Interviewer: The target is RelE, an addiction module toxin from an unclassified Candidatus Omnitrophota bacterium, and the binder is a nanobody.

The target sequence is: MRYQLVFTSRAKKDLNRLPASLLDRFTKAFEQIARDPYCGKALKGELHNLFSYRMGDYRIIYQIEKNKVTVIVLKIGHRKDVYK

The starting design is: QVQLVETGGGLVQPGGSLRLSCTASGFTFDDSPMTWYRQAPGKQRELVAVILDDGDLKNYTDSVRGRFTISRDNTKNMVYLQMNSLKPEDTAVYYCNVIGSGSWGQGTQVTVSS

Structure prediction before any mutation:
Amino acid sequence: MRYQLVFTSRAKKDLNRLPASLLDRFTKAFEQIARDPYCGKALKGELHNLFSYRMGDYRIIYQIEKNKVTVIVLKIGHRKDVYK
Amino acid sequence: QVQLVETGGGLVQPGGSLRLSCTASGFTFDDSPMTWYRQAPGKQRELVAVILDDGDLKNYTDSVRGRFTISRDNTKNMVYLQMNSLKPEDTAVYYCNVIGSGSWGQGTQVTVSS
């Protein structure tokens, strides 16, 4: 079962700023998330119901809409900045 | 069922151009990011280009940047790959896909040879 990926305007801006050399790695990460969105780490506290997929020093922050079989990608960024 | 049909491949000389087409069905095309991959003999399939759902973001691997252009027509459920300044190392079978799909079309052969 494949989850559809939807990108917010913020996530699209984040993706556009990433080095082109990382495109293949991020595309593979999105493929993994679409196949099994629970492969990411569930976040806690104020960020509960959000997930974080680790790709090197970068993180993909997303939400799972299980009833719509959809992942909403919210934010992409360096681990130092992405939670801000 | 996801179904993907690639066309437009052929034999070209180095420096030539080709335009590949992909017809997609079996999923909500308008909301789905699309990709092009290629596979040369004896190699693993590798990413070439990605286009987001409305076409406002496109990206490419370094080896094709500036030479290839991905585009889409959501009214026809089609994705395109314009390939210019072709090189022998671009020789491969080209496949389109939707992110997360485990299904592949037959692909279309591109051969760049002097």

How does it sit?

Designer: The prediction finds no reliable placement for it. All the structures and outcomes here come from computation, and none from measurement. Residues are numbered sequentially along each chain, without an antibody numbering scheme. Each step modifies the best design so far, the parent.

Interviewer: What does F27Y+L52G do?

Designer: It alters the binder's Phe27 in CDR1 and Leu52 in CDR2, neither with known contacts. The variant ranks worse, so the start remains the parent. Adding a hydroxyl and removing a side chain still leaves the pose unresolved, and there are no contacts to explain the drop.

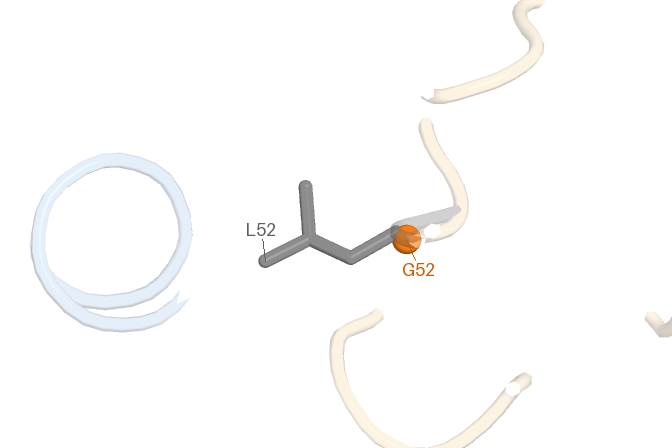
L52G is shown on the variant's pose, with old side chains gray, new ones orange and target residues blue throughout, though none is near enough to draw here. The close-ups each come from a single predicted structure, whose polar contacts are dashed; the discussion ignores those that don't recur across predictions.

Interviewer: And L52M+L57H+K58T?

Designer: The binder's Leu52, Leu57 and Lys58 are all in CDR2, again without assignable contacts. Predicted affinity is far higher, and this becomes the parent. A pose emerges: Met52 nestles against the target's Phe7, Lys12 and Leu15, His57 rests on target Asn16, and the Thr58 backbone hydrogen-bonds to that same asparagine. Flexible methionine may suit this greasy patch, and losing a lysine may help near a basic helix, but the credit is shared.

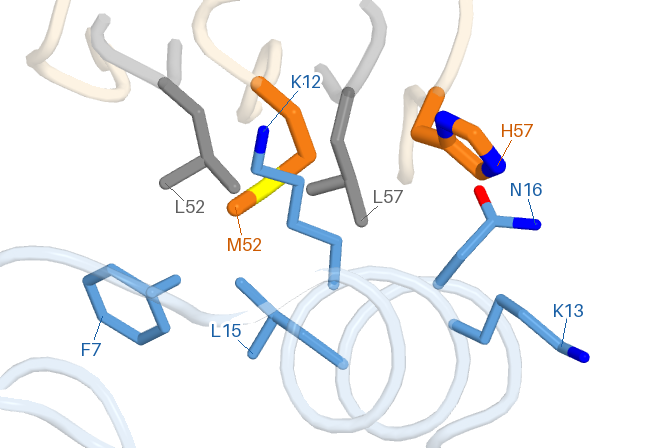
L52M and L57H are shown with target Phe7, Lys12, Lys13, Leu15 and Asn16.

Interviewer: What about S32D+M52F+I99V?

Designer: The binder's Ser32 in CDR1 grazes target Gln4, Met52 fills its patch, and Ile99 in CDR3 lies against target Phe7 and Phe30. The predicted effect is negative, and the parent stays. Asp32 brushes target Gln4 and Leu5, and Phe52 keeps methionine's partners. Val99 gains a backbone hydrogen bond to target Arg2 but retains only Phe30 of the aromatic pair. The binder also loses hydrogen bonds from Thr58 to target Asn16 and from Asn59 to target Leu18. Reduced packing and a disturbed CDR2 could both contribute.

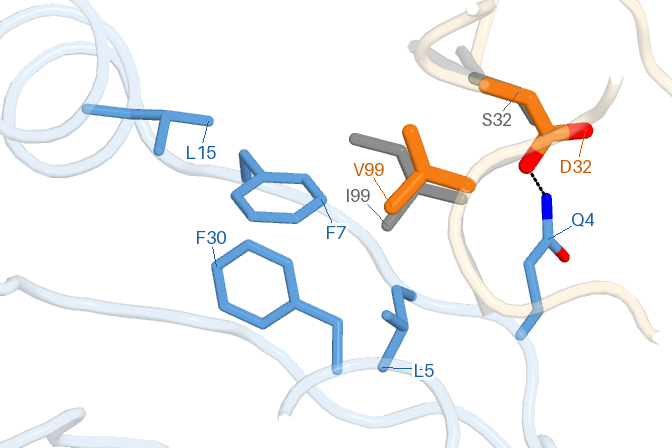
I99V and S32D appear with target Gln4, Leu5, Phe7, Leu15 and Phe30.

Interviewer: How does V50F fare?

Designer: The binder's Val50, in CDR2, only skims target Leu15. The change is predicted to impair binding and is dropped. Phe50 makes just a glancing contact with target Thr27, while the binder's Asn59 loses its hydrogen bonds to the backbone of target Leu15, Asn16 and Leu18. The ring probably crowds Asn59 out of position.

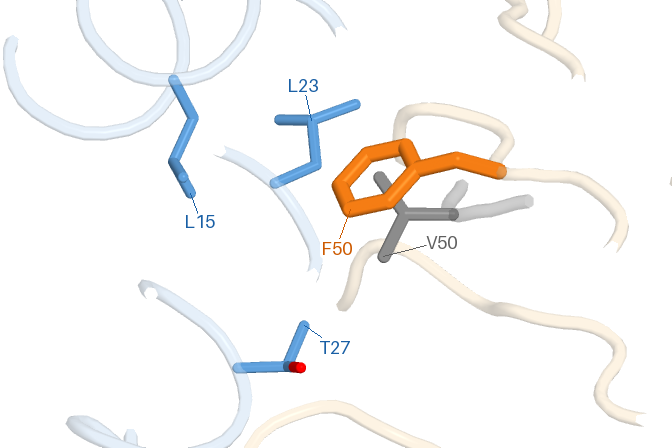
V50F is shown with target Leu15, Leu23 and Thr27.

Interviewer: What happens with D53Y+G102S?

Designer: The binder's Asp53, in CDR2, forms a salt bridge with target Lys12, and Gly102 in CDR3 lightly touches target Arg2 and Glu31. This ranks far worse, and the parent stands. No dependable pose remains. Trading a compact acid for a ring may be responsible, or losing glycine's flexibility.

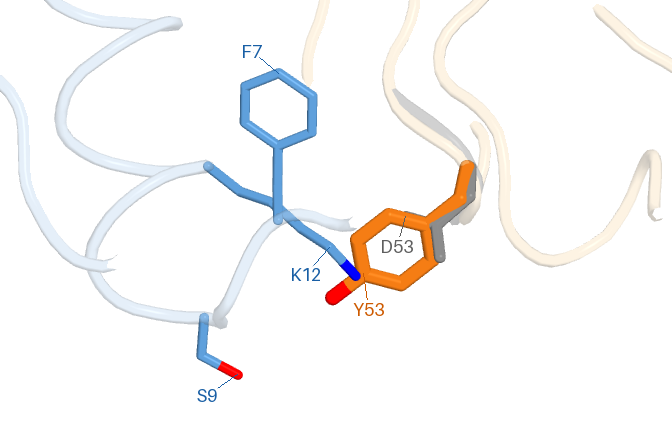
D53Y is overlaid on the parent's pose, with target Phe7, Ser9 and Lys12.

Interviewer: And D31N+S32A?

Designer: In the binder's CDR1, Asp31 brushes target Gln4 and Leu5, and Ser32 brushes Gln4. The pair is predicted to improve binding and is carried forward. Asn31 adds a faint contact with target Val6, while Ala32 still grazes Gln4. Shedding a charge and a hydroxyl may make it cheaper to displace water beside this strand, though the contacts explain little.

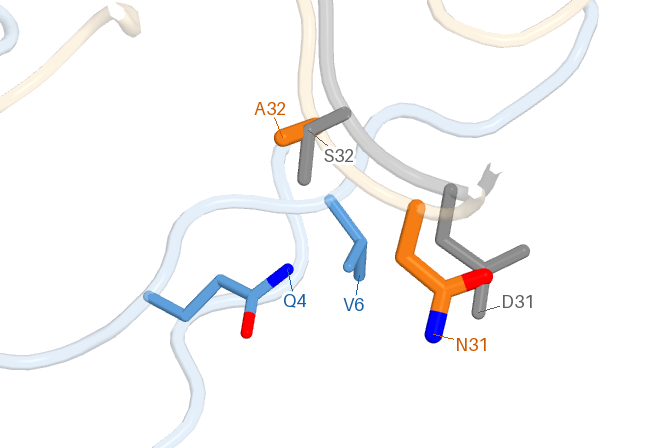
D31N and S32A appear beside target Gln4 and Val6.

Interviewer: What does D53W+H57Q do?

Designer: The binder's Asp53 has its salt bridge, and His57 now lies along target Lys12, Lys13 and Asn16. Predicted affinity is far lower, so both are discarded. The pose shifts. Trp53 occupies the target's Phe7, Lys12 and Leu15 patch, while Gln57 meets target Asn16 and Leu23 and hydrogen-bonds to the Leu18 backbone. Binder Met52 moves from target Phe7 to Leu23. Despite other new contacts, the binder's framework loses Tyr37's hydrogen bond to target Thr27 and Leu47's packing against Leu23. Tryptophan may be displacing methionine and dragging the interface with it.

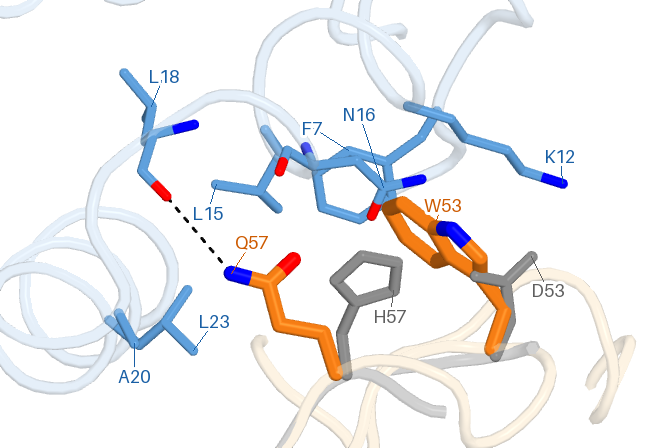
H57Q and D53W are shown on the variant's pose, with target residues including Phe7, Lys12, Leu15, Asn16 and Leu23.

Interviewer: What about D53Q+N59T?

Designer: Besides Asp53, this replaces the binder's Asn59 in CDR2, which hydrogen-bonds to the backbone of target Leu15, Asn16 and Leu18 and leans on Leu23. The predicted effect is strongly negative, and the parent is kept. Gln53 merely rests against target Lys12, and Thr59 keeps only Leu23. Binder Met52 also slips off target Phe7, and His57 off Lys12. Threonine probably cannot replace an amide that reaches the exposed backbone at a helix end, though the change at 53 may contribute.

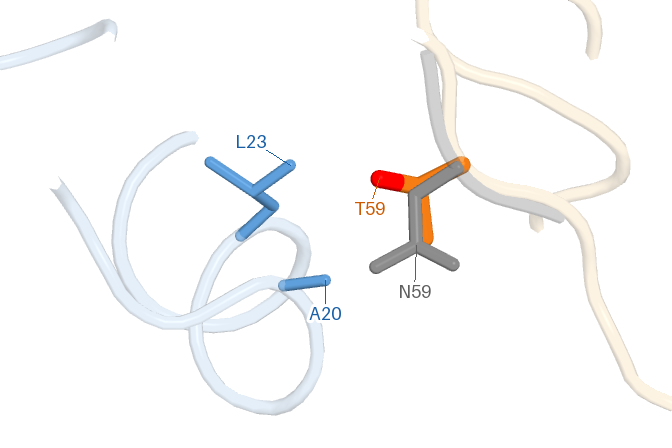
N59T is shown on the variant's pose, with target Ala20 and Leu23.

Interviewer: How does P33A fare?

Designer: The binder's Pro33, in CDR1, sits against target Phe7. Alanine ranks better and joins the parent. It touches the same ring, so the contacts don't explain the gain. Removing proline's constraint may let the backbone settle more comfortably.

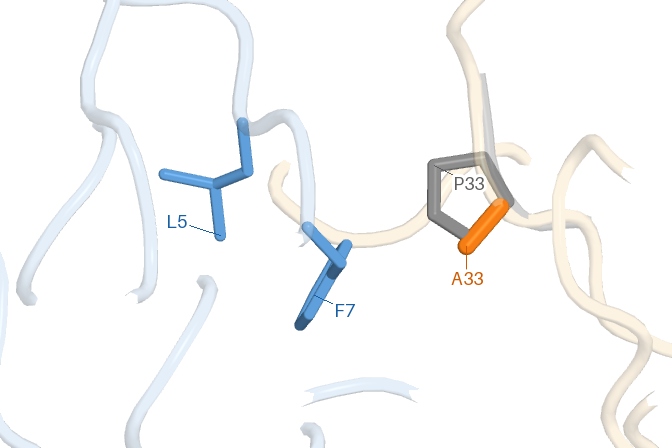
P33A is shown with target Leu5 and Phe7.

Interviewer: And D53N?

Designer: The binder's Asp53 is still paired with target Lys12. Predicted affinity is about the same, so the parent keeps aspartate. Asn53 hydrogen-bonds to the lysine instead, suggesting that a short polar side chain is enough and the charge is dispensable.

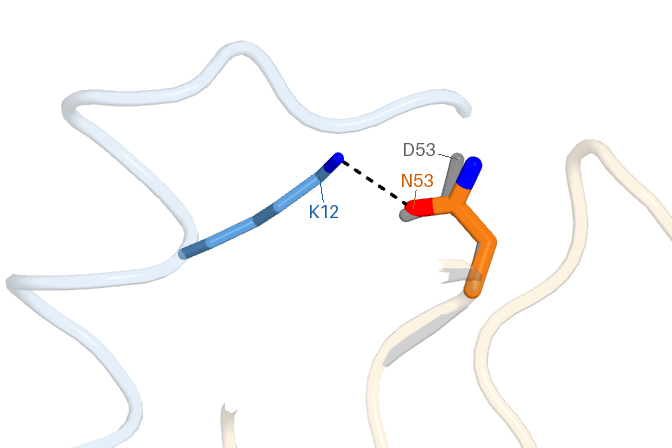
D53N appears with target Lys12.

Interviewer: What happens with D53S+I99L?

Designer: It replaces that same salt-bridging aspartate, along with the binder's Ile99 against target Phe7 and Phe30. The predicted effect is positive, making this the parent. Ser53 hydrogen-bonds to target Lys12, and Leu99 keeps both rings while also reaching target Thr27. Leucine branches farther from the backbone and may fill the space better, but neither change is tested alone.

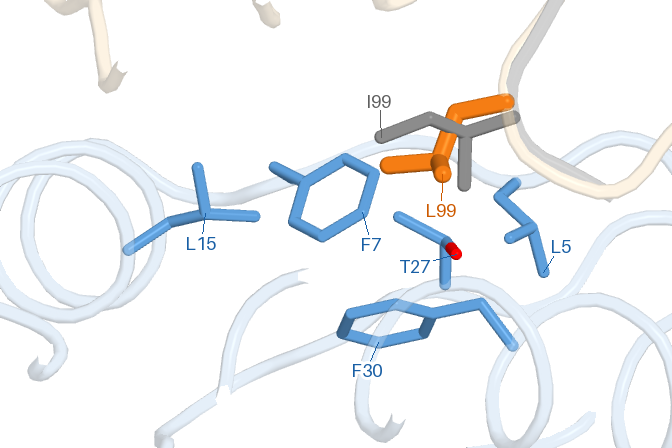
I99L is shown with target Leu5, Phe7, Leu15, Thr27 and Phe30.

Interviewer: What about N31D+M52Y?

Designer: The binder's Asn31 skims target Gln4, Leu5 and Val6, and Met52 contacts target Phe7, Lys12 and Leu15. The variant ranks far worse and is set aside. Both new residues keep those partners, and binder Asp54 gains a salt bridge to target Lys12. However, binder Tyr37 loses its hydrogen bond to target Thr27, Leu47 leaves target Asp24, and Val50 leaves target Leu15. A rigid ring at 52 may pry the surfaces apart, and the restored charge at 31 may add to the cost.

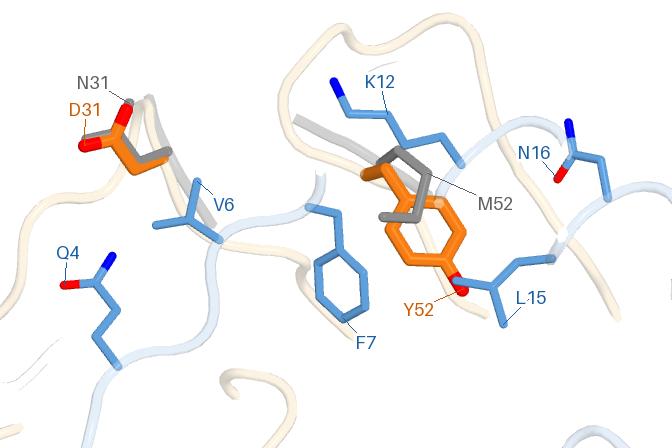
M52Y and N31D appear with target Gln4, Val6, Phe7, Lys12, Leu15 and Asn16.

Interviewer: And S53L+S101V+G102E?

Designer: The binder's Ser53 hydrogen-bonds to target Lys12. In CDR3, Ser101 grazes target Arg2 and Glu31, and Gly102 grazes Arg2. The trio is predicted to impair binding severely, so the parent stays. The pose becomes uncertain. Leucine cannot supply serine's hydrogen bond, and the larger CDR3 residues may not fit, but these causes can't be separated.

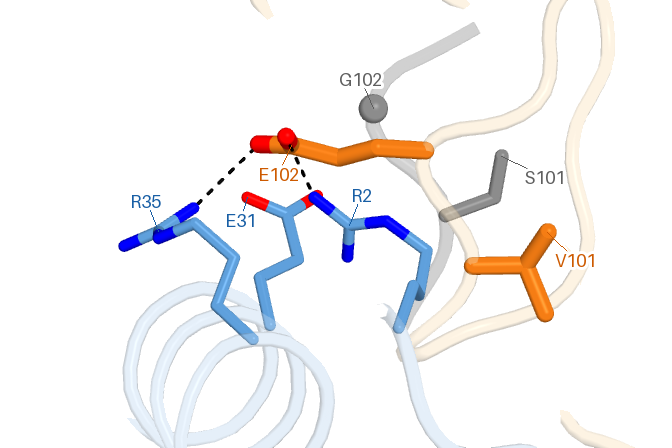
G102E and S101V are shown with target Arg2, Glu31 and Arg35.

Interviewer: What does A32V do?

Designer: The binder's Ala32 has only slight contact with target Gln4. Valine ranks about level, and alanine stays. Val32 presses more fully on Gln4, but binder Thr28 loses its backbone hydrogen bond to that residue, so the two effects may cancel.

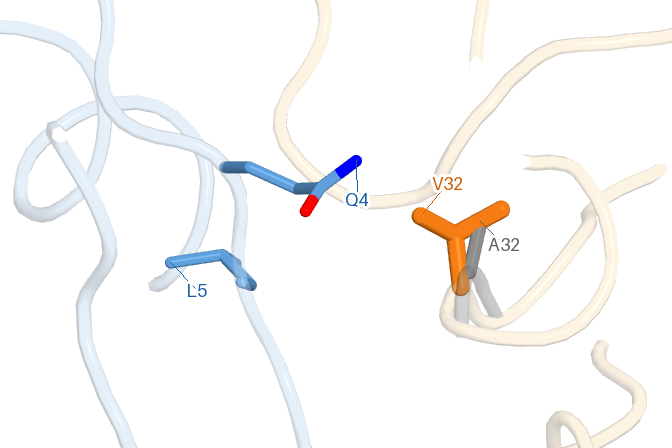
A32V appears with target Gln4 and Leu5.

Interviewer: How does N31K+L99E fare?

Designer: The binder's Asn31 lies loosely along target Gln4 to Val6, while Leu99 is tucked against target Phe7, Thr27 and Phe30. Predicted affinity is much lower, and neither change is kept. The binder has no trustworthy placement. Burying an acid among aromatic rings is a likely cause, though the lysine may matter too.

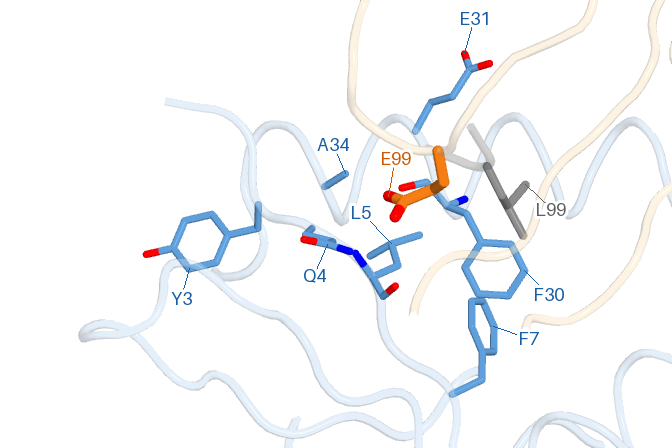
L99E is overlaid on the parent's pose, with target residues including Leu5, Phe7, Phe30 and Glu31.

Interviewer: And D54F+S101L?

Designer: The binder's Asp54, in CDR2, rests against target Lys12, and Ser101 brushes target Arg2 and Glu31. The predicted effect is heavily negative, leaving the parent in place. The pose is again unresolved. Both changes put hydrophobic bulk beside charged target residues, which probably suits neither site.

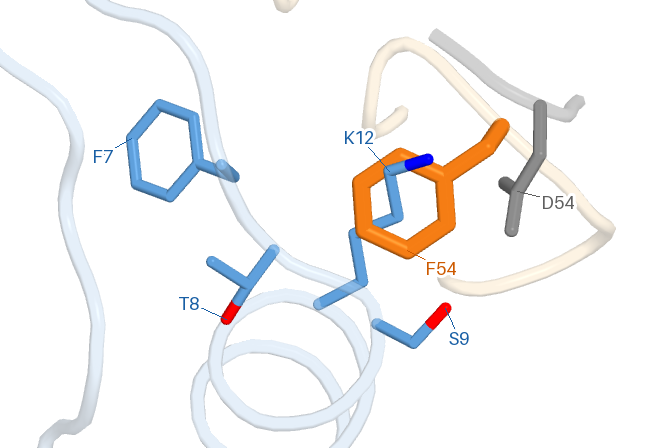
D54F is overlaid on the parent's pose, with target Phe7, Thr8, Ser9 and Lys12.

Interviewer: Which design comes out best overall?

Designer: The one carrying D31N+S32A+P33A+L52M+D53S+L57H+K58T+I99L. It ranks far better than the start, with a confidently predicted interface.

Its sequence is: QVQLVETGGGLVQPGGSLRLSCTASGFTFDNAAMTWYRQAPGKQRELVAVIMSDGDHTNYTDSVRGRFTISRDNTKNMVYLQMNSLKPEDTAVYYCNVLGSGSWGQGTQVTVSS

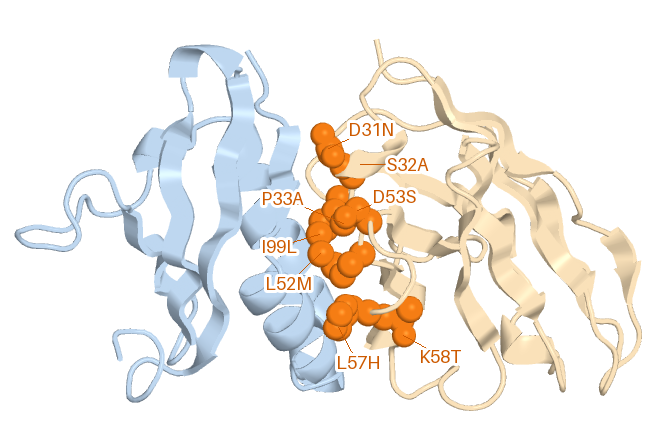
The final complex shows the target in pale blue, the binder in pale orange, and side chains differing from the start as orange spheres.

Interviewer: So what does this target want from a binder?

Designer: The predictions favor nonaromatic, hydrophobic side chains around the target's Phe7, Leu15 and Phe30, supplied by binder Ala33, Val50, Met52 and Leu99. They favor a short polar residue at binder position 53 facing target Lys12, with Asp54 and His57 alongside. Binder Asn59 holds the backbone of target Leu15, Asn16 and Leu18, and framework Tyr37 and Leu47 engage the helix carrying target Leu23 and Thr27. Backbone hydrogen bonds from binder Thr28, Thr58 and Gly100 to target Gln4, Asn16 and Arg2 complete the interface.

On the binder, the predictions lean toward neutral residues at 31 and 32, and away from rings at 50 and 52 to 54, charge at 99, and extra bulk at 101 and 102. Of those warnings, only the one at 50 rests on a change made alone. Throughout, a new contact seems worth little if it disrupts the hydrogen bonds already seating the binder.